# Side-chain replacements in a minibinder against a Bacteroidales bifunctional nuclease family protein

Target sequence: MKKVQIQVIGISENKVVSEFLLLLLGETEGDFKFPILIGKAEANAISMKLHAIQSPRPLIYEVMLNCAAEMGIRLQETFIYKIEKEIFCTKLIWRTPTSSFETEIRISDGVAMAIYAGCPIYAAESIFSELSAQMANNNTKTVEEKSMKELNNSELAQLLQKCLDNEDYERAAKIRDELNYRKN

Starting binder sequence: QLRQFRIRLAAIALNSDDEEEIEDIIEFLFDFAEEDPEGRALLEKFMEIFEQNPTVGRIAKRVERRRQ

Predicted starting complex, target first:
Amino acid sequence: MKKVQIQVIGISENKVVSEFLLLLLGETEGDFKFPILIGKAEANAISMKLHAIQSPRPLIYEVMLNCAAEMGIRLQETFIYKIEKEIFCTKLIWRTPTSSFETEIRISDGVAMAIYAGCPIYAAESIFSELSAQMANNNTKTVEEKSMKELNNSELAQLLQKCLDNEDYERAAKIRDELNYRKN
Amino acid sequence: QLRQFRIRLAAIALNSDDEEEIEDIIEFLFDFAEEDPEGRALLEKFMEIFEQNPTVGRIAKRVERRRQ
């Protein structure tokens, strides 16, 4: 499995207070970028480290790294290895004096762990292939049609109901046609 | 939900080298945000990220001004 090194290239600020923020990840040696939703606590921790701000009390990421270090274990990398049902499946790769082991983690916490550890973040090349496939572009109509095909049936049904509620019958007809196609 | 659909559109805009495509996507995101409180909150975060990209940020600010 080929790995591509990535980094944090941006994080939304909480200028308009929200429970979530966006984290922009991108290739270290390329131009591909993708945003992910993260929680306020994870965003705060990442932002503090990126701006060299030390919390008065240790954050959970620091505590976990210190605990591992007391046992002679260090974080080698964070690895985002697949997308499954809209989830970026992520694991931490730990190194002991004689071996290595892996633990599953949310992508937001995995990124924070790597930043606090000062270790690289990798994504499987297949992540970029999957995300790039979602980004085919010919024109405005093609973009809308392509996006609809990437929605599951539940998402399409919700979009259809919103379009009907907004009296956007042209868009509603397109969504209904797609749902009918999938039945057959 | 529709949240992931909007995020995928934002990703397309961030990776596009076609300014017309970027503008169309951003117009679309604004259209959805006008009728959905979650969509409006998400759009605010997209704008904060778009501003960090020179090309996408310029286009996003243009669309925002035009819709005010």

All structures and effects described here came from comparing computed models of the complex, and none was measured.

## L9I+D24W+E51L

In the starting binder, L9 in helix 1 lay against target V143, D24 in helix 2 met target T140, and E51 in helix 3 grazed target K15. Our calculations indicated that L9I+D24W+E51L strongly disfavored complex formation. The variant could not be placed reliably on the target, so no contacts were available to explain the loss. The starting binder remained the parent sequence.

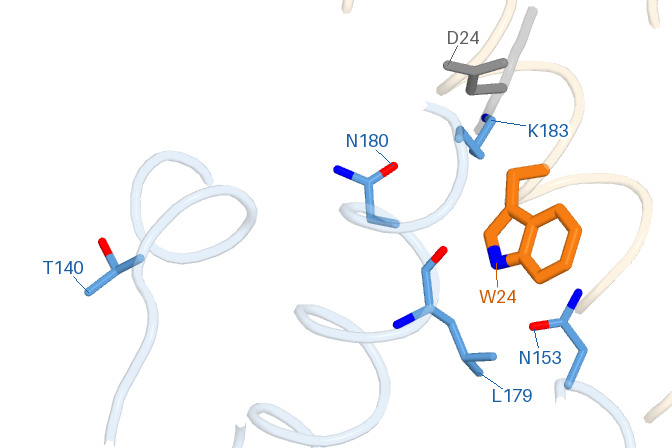
D24W near target T140, N153 and L179, with the old side chain in gray, the new one in orange and target residues in blue. Only one of the repeated predictions is pictured each time, with dashes for its possible hydrogen bonds; some don't hold up in repeat predictions, and the text doesn't count them.

## Q52F

Binder Q52, in helix 3, formed a hydrogen bond with the backbone of target I11. The Q52F variant's predicted affinity was higher than that of the parent sequence. The new ring rested on target I9 and G10, suggesting that this strand gained more from nonpolar cover than from the hydrogen bond. Farther away, binder F28 gained contact with target L159. Q52F was carried forward.

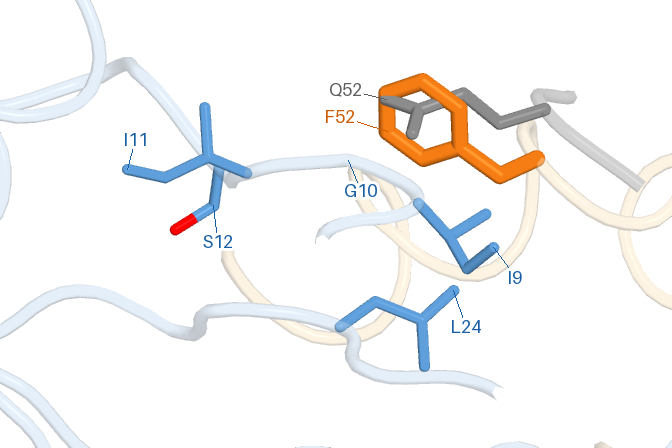
Q52F with target I9, G10, I11 and L24.

## E35W+F46W+E48R

Binder E35 touched target Q158, binder F46 lay on target L22, and binder E48 hydrogen-bonded to the backbone of target E13 and N14. E35W+F46W+E48R made predicted binding much weaker. No dependable arrangement of the complex emerged. Two bulky tryptophans and a charge reversal offered several possible causes, which could not be separated, and none was retained.

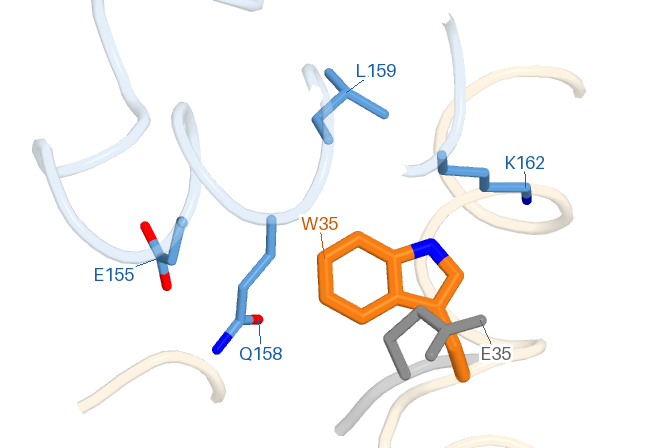
E35W with target E155, Q158, L159 and K162.

## Q1S+K45H

Binder Q1 had no lasting partner, while K45 in helix 3 lay against target S12 and L22 and hydrogen-bonded to the backbone of target N14. With Q1S+K45H, the computed affinity of the binder rose sharply.

Binder S1 hydrogen-bonded to target E86 through both its backbone and its side chain. Binder H45 settled among target S12, F20, L21 and L22, forming hydrogen bonds to S12, S18 and the F20 backbone. A compact ring with two polar nitrogens plausibly suited this mix of serines and nonpolar residues, although either replacement could have driven the gain. Both entered the parent sequence.

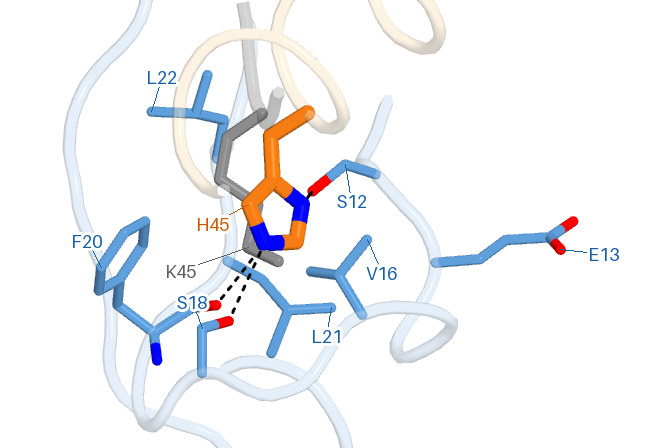
K45H with target S12, S18, F20, L21 and L22.

## Q4W+A11V+I49V

Binder Q4 touched target E86, binder A11 brushed target P35 and M135, and binder I49 met target S12, L22 and P35. Carrying Q4W+A11V+I49V, the binder was predicted to attach more firmly.

The tryptophan spread across target I83, E86, F88 and L131, and binder V11 reached target F32, F34 and L131. The smaller binder V49 sat on target L22 and L24. Fuller coverage of a hydrophobic surface by helix 1 was a likely explanation, though no replacement was tested alone. All three were carried forward.

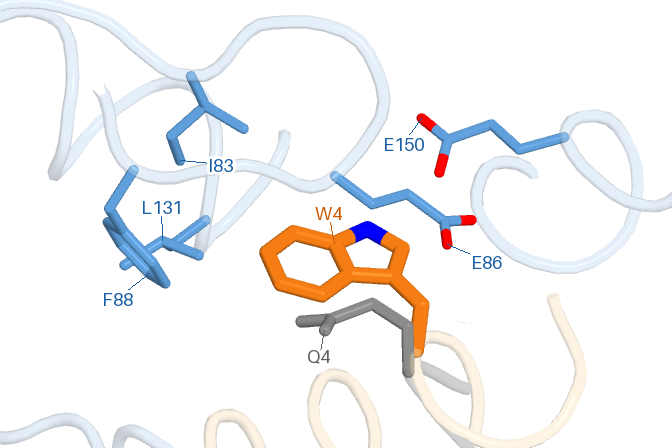
Q4W with target I83, E86, F88 and L131.

## I25F+D36T

Binder I25, in helix 2, only skimmed target E144 and R171, and the binder's loop residue D36 made no consistent contact. Owing to I25F+D36T, the modelled complex weakened greatly.

The phenylalanine reached target T140 and V143, and the threonine met target E155. However, the binder shifted, and its L2 lost target L151, E155 and Q158. The new contacts apparently came at the expense of the overall fit, and the parent sequence was kept.

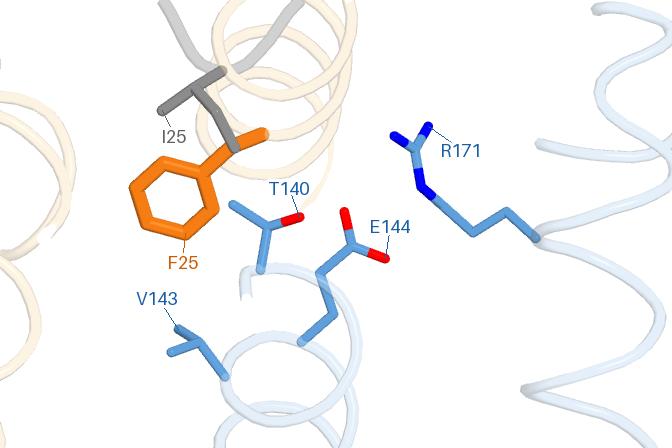
I25F with target T140, V143, E144 and R171.

## I7T+D24R+E48D

Binder I7 rested on target L37. Binder D24 formed a salt bridge with target R171 but sat near the like-charged target E144, and binder E48 lay along target S12 and E13. Our calculations indicated that I7T+D24R+E48D was roughly neutral toward complex formation.

Binder T7 and R24 made only glancing contacts, whereas D48 preserved the old interactions and added a salt bridge to target K15. Gains and losses may have cancelled, and the variant was not adopted.

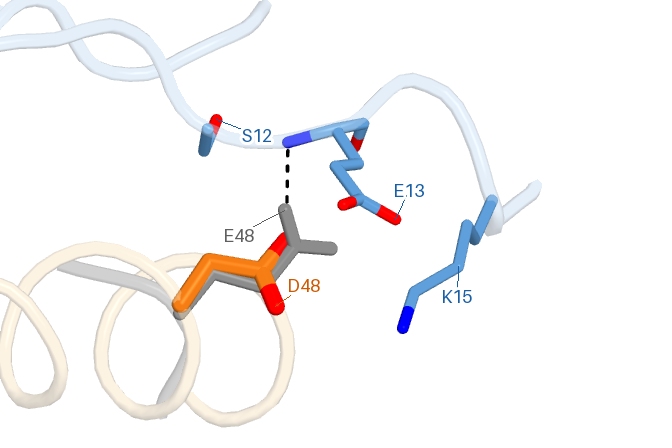
E48D with target S12, E13 and K15.

## R3L+G39Q+L42A

Binder R3 touched target L37, binder G39 had no regular partner, and binder L42 covered target F20 and L22. The R3L+G39Q+L42A variant's predicted affinity seemed about the same as that of the parent sequence.

Binder L3 reached target F20 as well as L37, while the shorter A42 lost target L22 and the glutamine found no partner. Nonpolar contact added in one place perhaps offset that removed in another. The parent sequence stood.

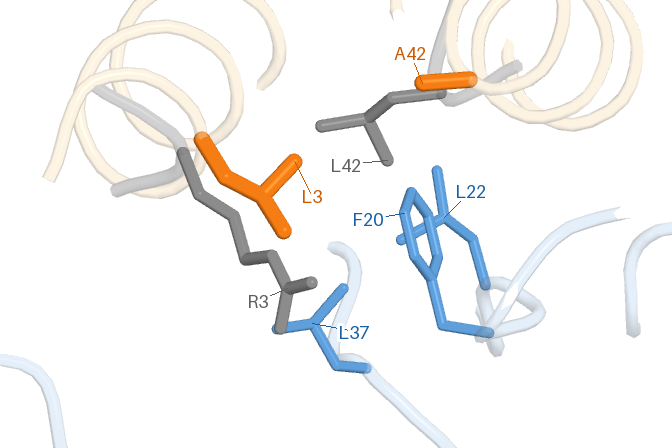
L42A and R3L with target F20, L22 and L37.

## L9I+L14N

In binder helix 1, L9 lay against target E144 and L14 against target P35. L9I+L14N made computed binding far weaker, and the variant was dropped.

No reliable bound structure remained to inspect. Asparagine is a poor nonpolar partner for proline, and both new residues favor helices less than leucine does, so either could have contributed. L9I had also appeared in the first variant, which raised suspicion without isolating its effect.

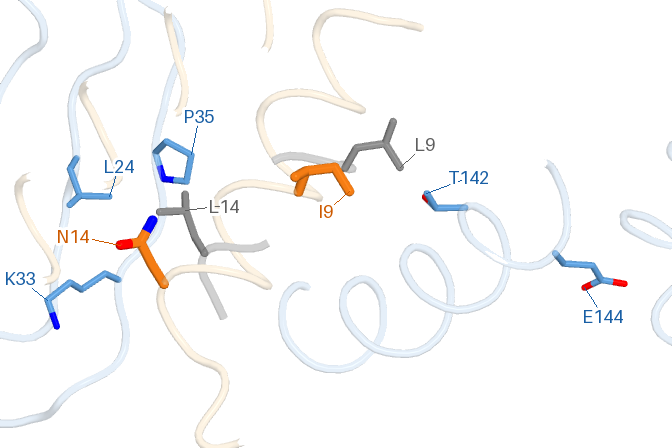
L14N and L9I with target K33, P35 and E144.

## E34T+E44M+E48Y

The backbone of binder E34 hydrogen-bonded to target K162, binder E44 touched target V16, and binder E48 bonded to the backbone of target E13 despite their like charges. With E34T+E44M+E48Y, the predicted affinity stayed about where it was.

Binder T34 and M44 kept the existing contacts, which apparently did not require glutamate. Binder Y48 lay along target I11, S12 and E13, shedding both the charge repulsion and the hydrogen bond in what may have been an even trade. None was carried forward.

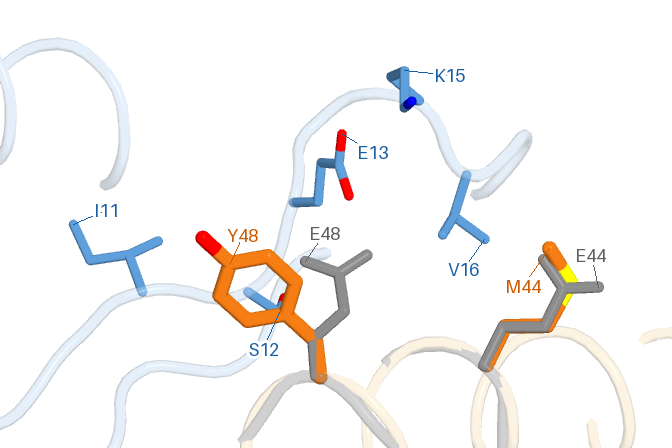
E48Y and E44M with target I11, S12, E13 and V16.

## V11W+D24W+L42I

Binder V11 fitted against target F32, F34 and L131, binder D24 paired with target R171, and binder L42 met target F20 and L22. Carrying V11W+D24W+L42I, the binder was expected to attach much less firmly.

Binder W11 reached target I83 and F88, among others, but binder W4 lost target L131, suggesting that the two rings competed for one patch. Binder W24 had no stable partner, and binder I42 lost target L22. Similar losses at positions 24 and 42 had been tolerated earlier, making excess bulk a plausible but unproven cause. The variant was set aside.

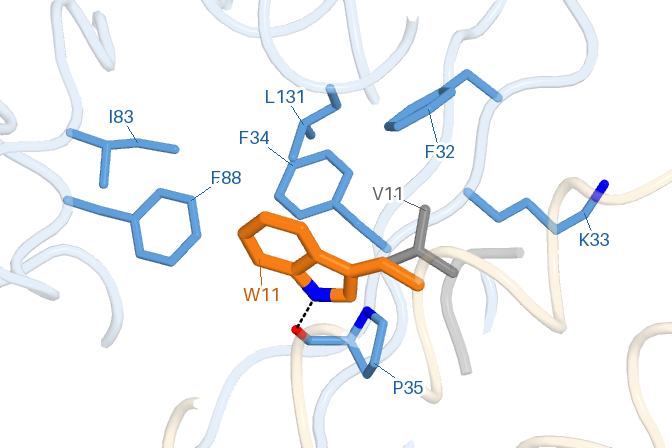
V11W with target F32, F34, P35, I83, F88 and L131.

## S1Y+R8K+E44I

Binder S1 hydrogen-bonded to target E86, and binder E44 touched target V16. Binder R8 made a hydrogen bond to the backbone of target E130 and a salt bridge with target E150. Owing to S1Y+R8K+E44I, the modelled complex weakened.

The binder shifted, with its Y1 only brushing target E86, its K8 unengaged and its I44 on target N14 and V17. The missing polar bonds at positions 1 and 8 probably mattered, and the parent sequence was retained.

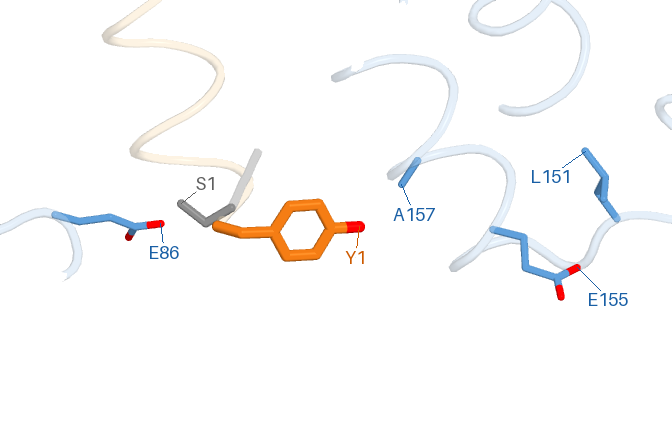
S1Y with target E86, L151, E155 and A157.

## R8P

Binder R8 linked the middle of helix 1 to target E130 and E150. Our calculations indicated that R8P strongly disfavored complex formation. Proline merely grazed target Q134, and binder S1 and L2 lost their holds on target E86 and L151, respectively. Lacking a backbone amide hydrogen, proline probably distorted the helix in addition to removing the arginine's bonds. It was not kept.

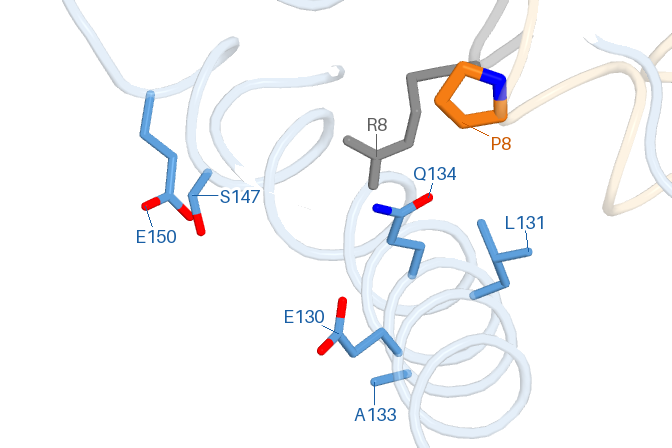
R8P with target E130, Q134 and E150.

## S1Y

S1Y was next made alone, replacing the serine that bonded to target E86. This variant's computed affinity was lower than that of the parent sequence, which was retained.

Tyrosine again made little contact with target E86, and the binder moved, pulling its L2 away from target L151, E155 and Q158. The replacement was therefore enough to cause a predicted loss, probably because the large ring could not place its hydroxyl where serine did.

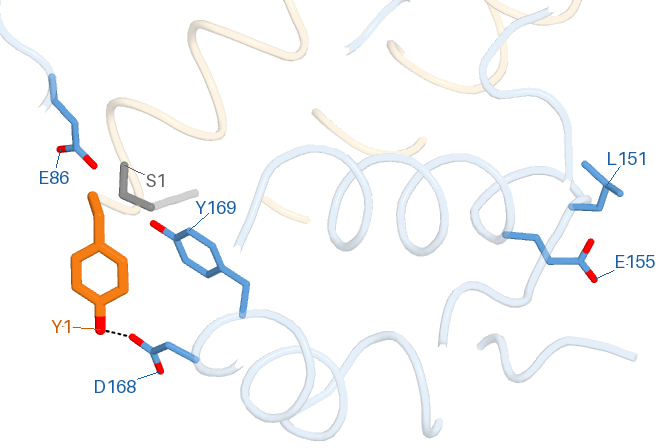
S1Y with target E86, L151, E155 and Y169.

## N53D

Binder N53, in the loop after helix 3, had no persistent target contact. N53D made predicted binding essentially no different. The aspartate formed a salt bridge with target K33, but binder L9 and I12 lost contact with target E144. Those losses, or the cost of drawing charged groups away from water, may have absorbed the benefit. The parent sequence was unchanged.

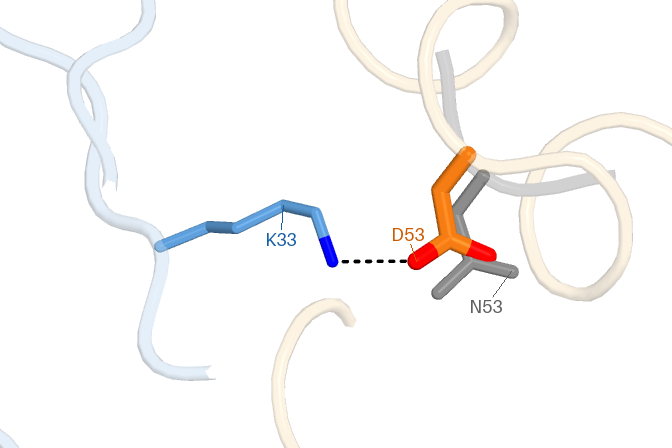
N53D with target K33.

## I25K

Binder I25 had only marginal contact with target E144 and R171. With I25K, the modelled affinity fell steeply, and the variant was discarded.

Lysine found no steady partner, the binder shifted, and its L2 again lost its contacts. The isoleucine's slight role at the interface did not explain so large an effect. Taken with I25F+D36T, the result suggested that I25 helped position the binder's own helices.

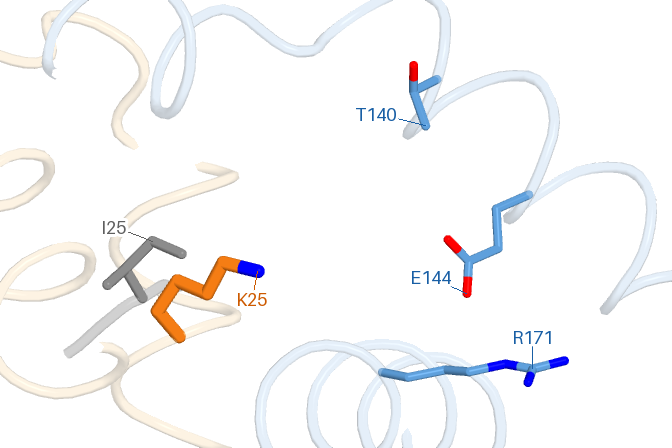
I25K with target T140, E144 and R171.

## The resulting design

The best design carried Q1S+Q4W+A11V+K45H+I49V+Q52F and was predicted to bind far better than the starting binder, with a confidently modelled interface.

Final binder sequence: SLRWFRIRLAVIALNSDDEEEIEDIIEFLFDFAEEDPEGRALLEHFMEVFEFNPTVGRIAKRVERRRQ

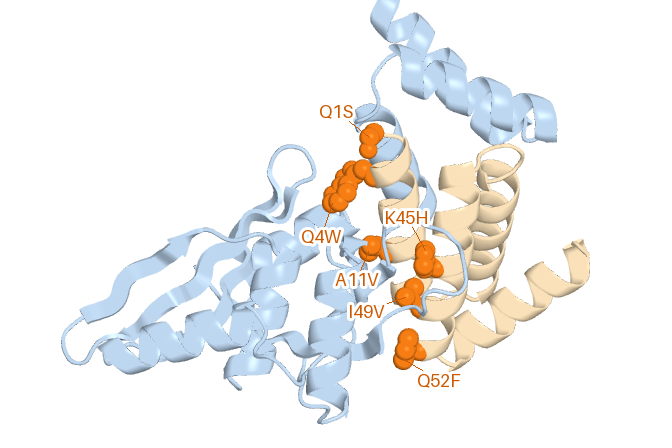
The whole final complex, with the target in pale blue, the binder in pale orange and the replaced side chains as orange spheres.

## What the predictions favored for this target

Along binder helix 1, the predictions favored a large aromatic residue at position 4 paired with a modest nonpolar one at 11, together covering target F32, F34, I83, F88 and L131. Polar anchors accompanied them: a small hydrogen-bonding residue at binder position 1 for target E86, and arginine at 8 for target E130 and E150. Nonpolar binder L2, F5 and F28 engaged the target surface around L151 and L159.

Along binder helix 3, the favored combination was histidine at 45 for target S12, S18 and F20, valine at 49 for target L22 and L24, and phenylalanine at 52 for target I9 and G10. Only Q52F showed its benefit in isolation. Binder positions 3, 7, 34, 39, 42, 44, 48 and 53 each accepted some change without a net gain, mostly in combinations.

The predictions argued against tyrosine at binder position 1, proline at 8 and replacement of I25. Less certainly, because they came in groups, they also disfavored changing binder L9 or L14 and placing tryptophan at 11, 24, 35 or 46. An added local contact was generally worth little if the rest of the binder slipped out of place.